Q: What chemical problem does this site pose?

A: The target, a winged helix DNA-binding protein from Actinomycetes, presents a largely helical surface of leucine, methionine and phenylalanine, flanked by arginines and loop backbone. A binder has to cover the greasy part while satisfying the polar groups around it.

Q: Here is the target: MDELDPLIHAQARLRIMSTLAAIDADSSMSFPRLQEMLDMTAGNLSTHLRKLEDGAYVLVTKTHRGRTPVTYLELTTVGRRAFEDYMTGLRAMLGSASGTGTS

And here is the starting nanobody: EVQLVESGGGVVQPGGSLRLSCAASGFTVSDYFMSWVRQAPGKGPEWVSSIIGPAGYTLYADSVKGRFTISRDNSKNTLYLQMNSLRPEDTALYYCARDSFSGGGIYFDVSSQGTLVTVSS

The predicted pose of the binder on its target:
Amino acid sequence: MDELDPLIHAQARLRIMSTLAAIDADSSMSFPRLQEMLDMTAGNLSTHLRKLEDGAYVLVTKTHRGRTPVTYLELTTVGRRAFEDYMTGLRAMLGSASGTGTS
Amino acid sequence: EVQLVESGGGVVQPGGSLRLSCAASGFTVSDYFMSWVRQAPGKGPEWVSSIIGPAGYTLYADSVKGRFTISRDNSKNTLYLQMNSLRPEDTALYYCARDSFSGGGIYFDVSSQGTLVTVSS
């Protein structure tokens, strides 16, 4: 309530969550496509996705197209709700006036 | 060097329109939580609008919703605020700011100097 969700309130993870939130519910995005949209290294993206998966906000589906492994990402129901709550909390903090000040 | 430089302020009549610009250097605006904040004479800062993430999620204060539109042009690394149906109470110094992503709250680590918008007849 007085603090934004620290799993989401980070530059890389906010970018991941907001990108996945923009696709339709029940849809997923491949790892290469997500990497392209975010312009992140594979290692950096993997590290942040693991944190989000550990928090149950992102579902990682590892499968194959033939012999080629492919990874798909999507928000879980919990993750989508957490992102919506993050945005609500963000607006409340911004609208409650200057308790935090500029800096 | 990280820097924000705003422009576009001026004097307009009630009901008029202005578009503010905020050019960023040293960082990419689409990577950050970016905001417009205003400060009327003798008052504290008031948040106006924010835009977040590659998808461009927007947030507005109730006082400006429906009248102001935040946007950005990533090719110019520039943030915009389109202000329509301006009222005398919108008179303020307007500046743009970037969130620092430190702590559990909102801390603007970079802000512009501000551009004055005066709404009067």

How are its variants judged?

A: All structures and changes in binding come from computational prediction, not from laboratory measurement. Each trial is compared with the parent, the best design so far. Residues are numbered sequentially along each chain, not by an antibody scheme.

Q: What does F101N do?

A: The binder's Phe101 lies against target His9, Ala10, Gln11 and Leu14. Predicted affinity decreases, and no reliable bound pose emerges. A small polar amide probably cannot replace the ring's broad contact.

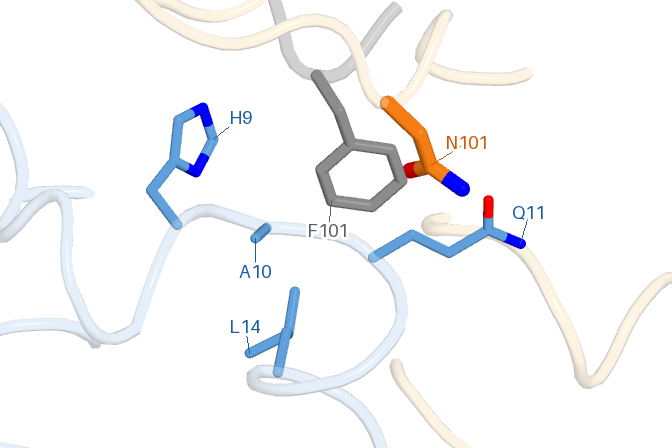
F101N, with the old side chain gray, the new one orange, and target His9, Ala10, Gln11 and Leu14 blue. Dashes in these pictures mark polar contacts in a single prediction; the description keeps to bonds found in a majority of the models.

Q: And P54W+G104F?

A: Pro54 touches target Arg15, while Gly104 makes a backbone-to-backbone hydrogen bond with target Leu4. Predicted affinity is about the same. Trp54 reaches target Met37, and Phe104 keeps the bond while touching target Glu3 and Pro6. The added bulk brings no net gain, though opposing effects could cancel.

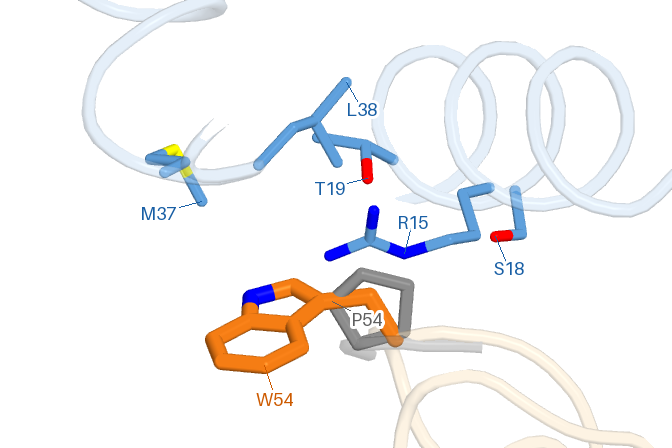
P54W beside target Arg15, Met37 and Leu38.

Q: What about G104T?

A: Gly104 offers only that backbone bond, and the calculation is indifferent to the swap. Thr104 preserves the bond and touches target Glu3, suggesting that the main chain matters most here.

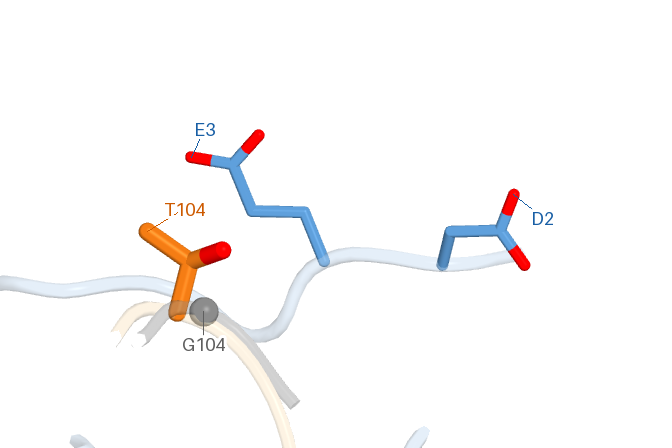
G104T near target Asp2 and Glu3.

Q: How does Y57A fare?

A: Tyr57 covers target Ser18, Ala21, Phe83 and Met87. Predicted affinity hardly moves, although Ala57 only grazes Met87. The contacts do not explain this tolerance.

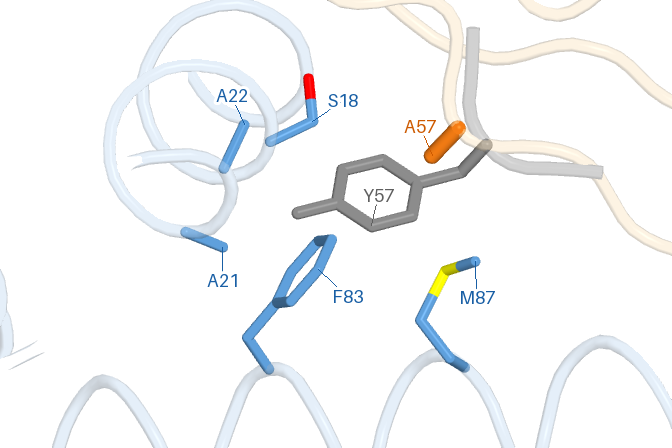
Y57A with target Ser18, Ala21, Phe83 and Met87.

Q: And I52L?

A: Ile52 sits against target Leu14, Met87 and Leu90. Predicted affinity stays level. Leu52 retains the first two contacts, apparently enough for a similarly sized hydrophobic side chain.

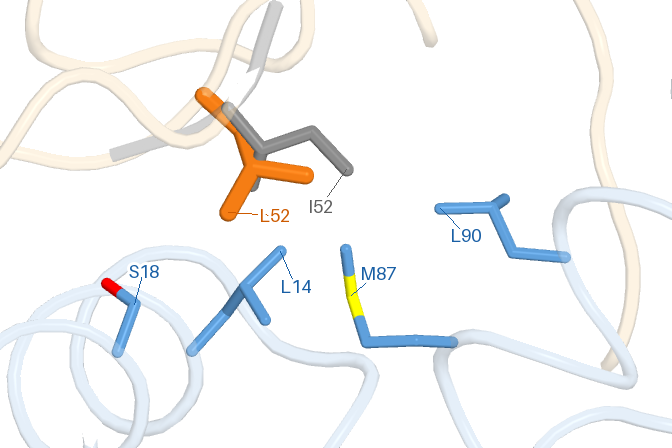
I52L among target Leu14, Met87 and Leu90.

Q: What happens with D109G?

A: Asp109 has no consistent contact with the target. The mutation is neither favored nor disfavored by the calculation. Gly109 has none either, which fits a position outside the interface.

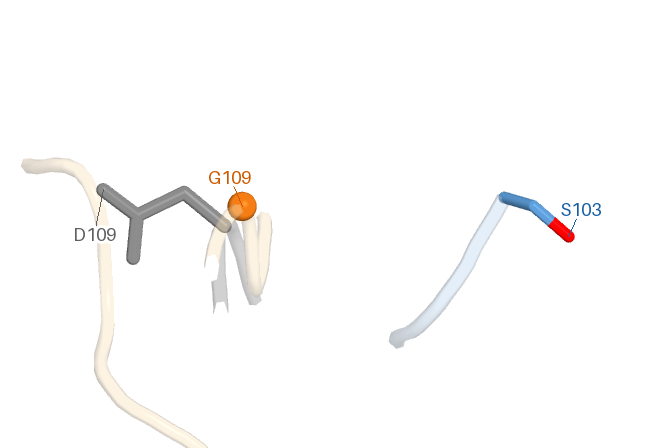
D109G with target Ser103.

Q: What about I52H?

A: The parent still has Ile52 on target Leu14, Met87 and Leu90. Predicted affinity is far lower, and the complex cannot be modelled with confidence. Since leucine is tolerated, histidine's polarity or rigid ring likely clashes with this nonpolar patch.

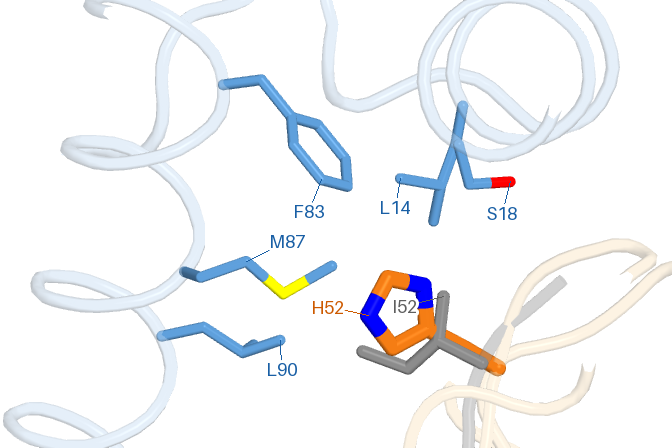
I52H laid onto the parent's pose, near target Leu14, Met87 and Leu90.

Q: And L59M+F101N?

A: Leu59 touches target Leu90, and Phe101 spans target His9, Ala10, Gln11 and Leu14. The pair is disfavored by the calculation, with no dependable pose. F101N is disfavored on its own, so the methionine's effect remains unclear.

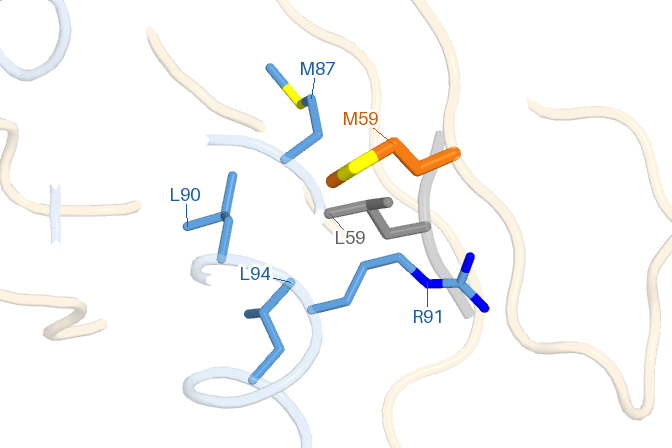
L59M beside target Met87, Leu90, Arg91 and Leu94.

Q: What does Y57F do?

A: Tyr57 rests on target Ser18, Ala21, Phe83 and Met87. Predicted affinity increases, and this variant becomes the parent. Phe57 keeps those contacts and adds target Ala22. Perhaps burying tyrosine's hydroxyl costs about what its ring gains, which would also explain why alanine matches tyrosine.

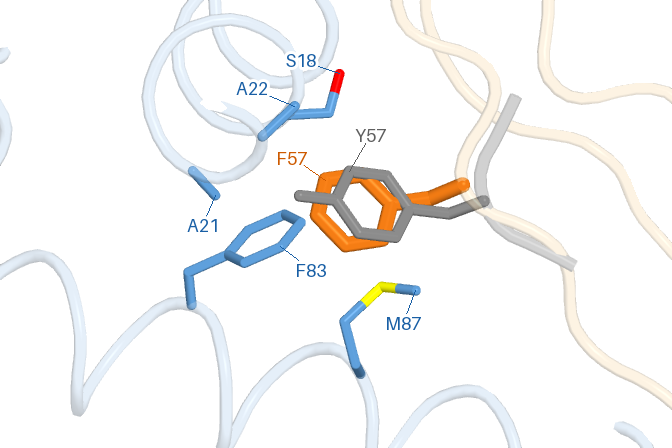
Y57F with target Ser18, Ala21, Ala22, Phe83 and Met87.

Q: How about S30T?

A: Ser30 just brushes target Arg15. Predicted affinity is essentially unchanged, so the parent keeps serine. Thr30 makes the same glancing contact, and its extra methyl seems to add little.

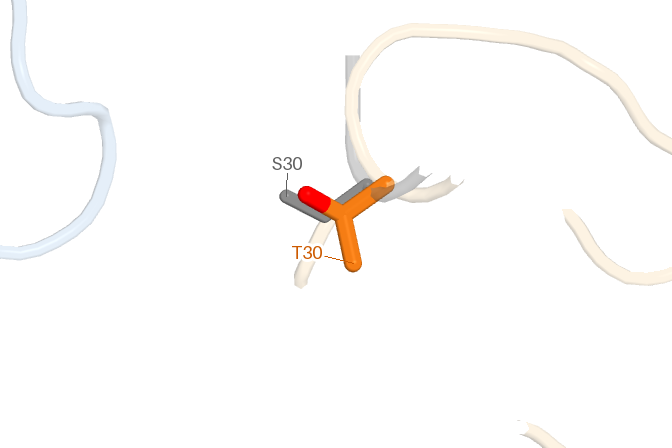
S30T, with no target residue close enough to be drawn.

Q: And I106Y?

A: Ile106 nestles against target Leu90, Met93 and Leu94. The mutation is strongly disfavored by the calculation, leaving no trustworthy pose. A long aromatic side chain with a polar tip may fit these nonpolar residues poorly.

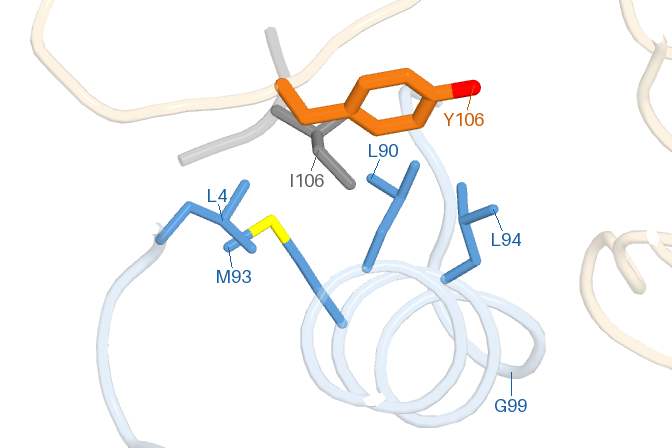
I106Y near target Leu4, Leu90, Met93 and Leu94.

Q: What comes of S50R?

A: Ser50 makes only marginal contact with target Leu94. Predicted affinity decreases sharply, and the binder has no confident placement. Arginine plausibly forces bulk and charge against target leucines, so even a position with little contact can be constrained.

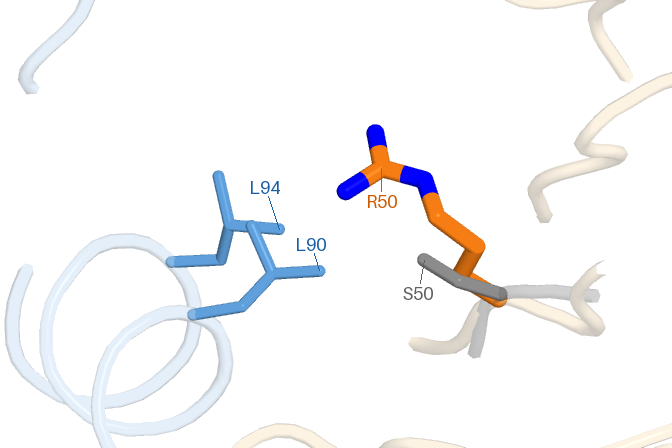
S50R beside target Leu90 and Leu94.

Q: What about S30T+P54V?

A: In this parent, Ser30 skims target Arg15, and Pro54 touches target Arg15 and Leu38. Predicted affinity is higher, and both mutations are carried forward. The Thr30 backbone hydrogen-bonds to Arg15, Val54 keeps only Leu38, and the binder's Asp31 stops packing against Arg15. S30T alone is neutral, which points to valine or to the combination, possibly by letting that arginine settle differently.

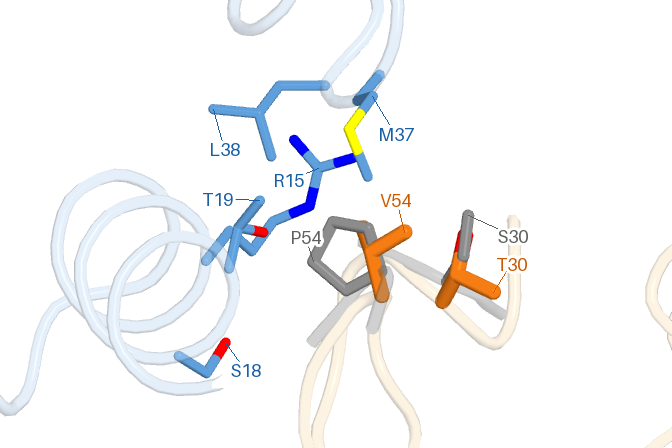
S30T+P54V with target Arg15, Met37 and Leu38.

Q: How does F57T fare?

A: Phe57 covers target Ser18, Ala21, Ala22, Phe83 and Met87. Predicted affinity is lower. Thr57 scarcely reaches Met87, while the binder's Ile52 loses target Leu90 and its Leu59 loses target Arg91. The plain ring seems to supply packing that a short side chain cannot, and may steady its neighbors.

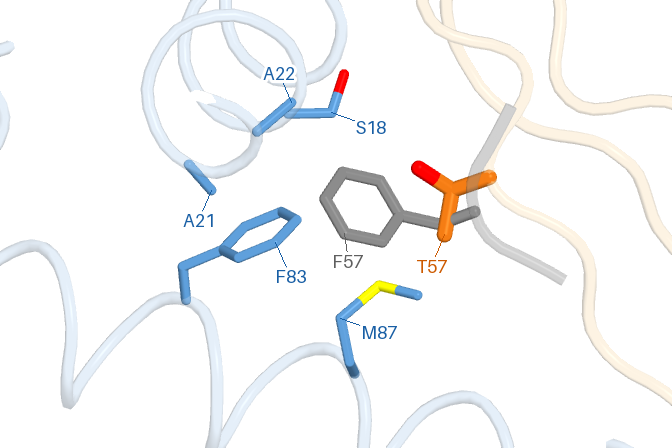
F57T facing target Ser18, Ala21, Ala22, Phe83 and Met87.

Q: And F33I?

A: Phe33 touches target Leu90 in this parent. Predicted affinity increases greatly, making this variant the new parent. Ile33 holds Leu90 and also reaches target Leu14. Its smaller, branched shape probably fits between the two leucines better than a flat ring does.

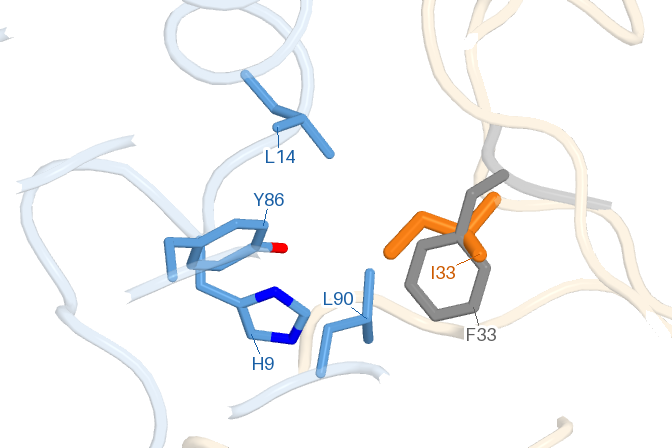
F33I among target His9, Leu14, Tyr86 and Leu90.

Q: What does D31N do?

A: Asp31 forms a salt bridge with target Arg15 and a backbone hydrogen bond to target Gln11. Predicted affinity holds steady, and aspartate stays. Asn31 keeps the backbone bond, lies against both residues and hydrogen-bonds to Arg15, so a neutral polar partner appears sufficient.

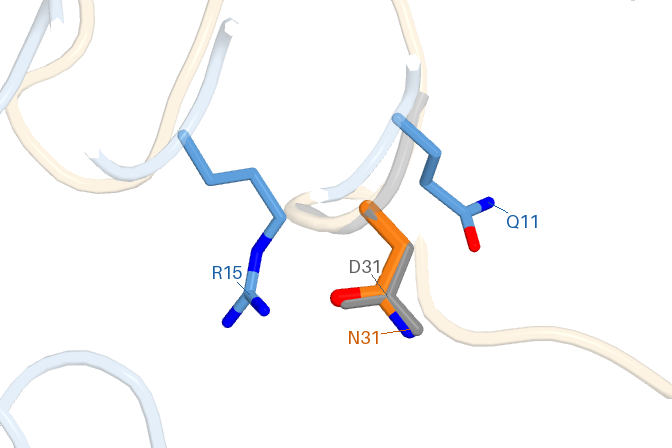
D31N beside target Gln11 and Arg15.

Q: What about I106Y on this parent?

A: Ile106 still contacts target Leu90, Met93 and Leu94. Predicted affinity decreases. Tyr106 touches target Met93, Leu94 and Ala97 and hydrogen-bonds to the Met93 backbone, but gives up Leu90. The new contacts apparently do not repay the loss of isoleucine's fit.

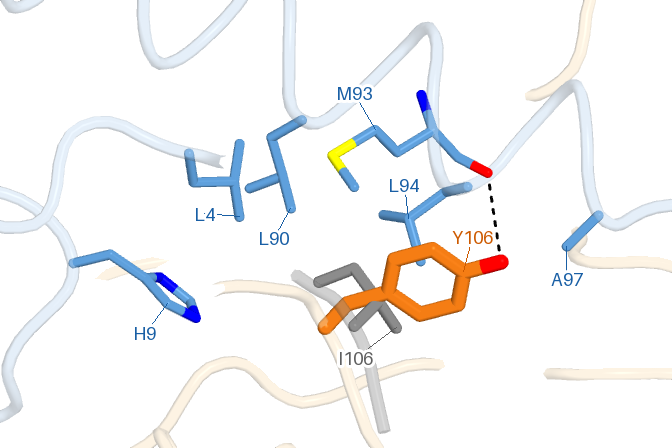
I106Y with target Leu90, Met93, Leu94 and Ala97.

Q: Which design ranks highest overall?

A: The one carrying S30T+F33I+P54V+Y57F. Its predicted affinity is far higher than the starting design's, and its interface is modelled with confidence.

Its sequence is: EVQLVESGGGVVQPGGSLRLSCAASGFTVTDYIMSWVRQAPGKGPEWVSSIIGVAGFTLYADSVKGRFTISRDNSKNTLYLQMNSLRPEDTALYYCARDSFSGGGIYFDVSSQGTLVTVSS

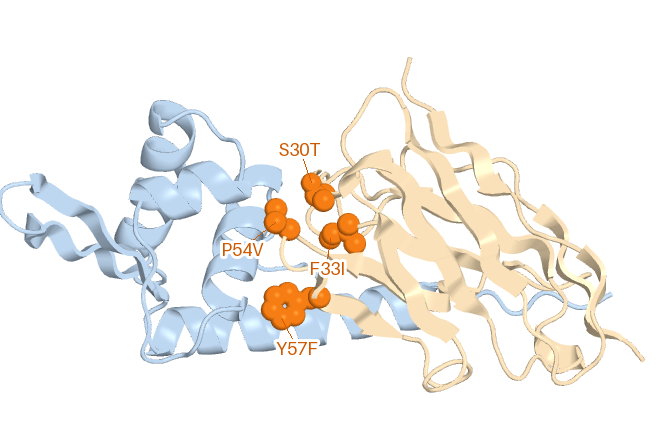
The final complex, with the target pale blue, the binder pale orange and the side chains of S30T+F33I+P54V+Y57F as orange spheres.

Q: So what does this target want from a binder?

A: The predictions favor a closely fitted hydrophobic center. The binder's Ile33 and Ile52 meet target Leu14 and Leu90, and its Ile106 meets target Leu90, Met93 and Leu94. Branched aliphatic side chains suit all three positions. Plain aromatic rings suit binder positions 57, over target Ala21, Ala22, Phe83 and Met87, and 101, near target His9 and Leu14. The binder's Trp47 and Leu59 extend the modelled packing, and its Val54 is favored together with Thr30.

Around this center, the modelled binder uses backbone hydrogen bonds from positions 30, 31, 60, 104 and 105, and pairs Asp31 and Asp62 with target Arg15 and Arg91. The charge at 31 appears optional, while that at 62 is untested. The predictions disfavor histidine at binder position 52, arginine at 50, tyrosine at 106, asparagine at 101 and threonine in place of Phe57. Overall, they favor nonpolar side chains of the fitting shape over added bulk, with polar groups kept to the rim.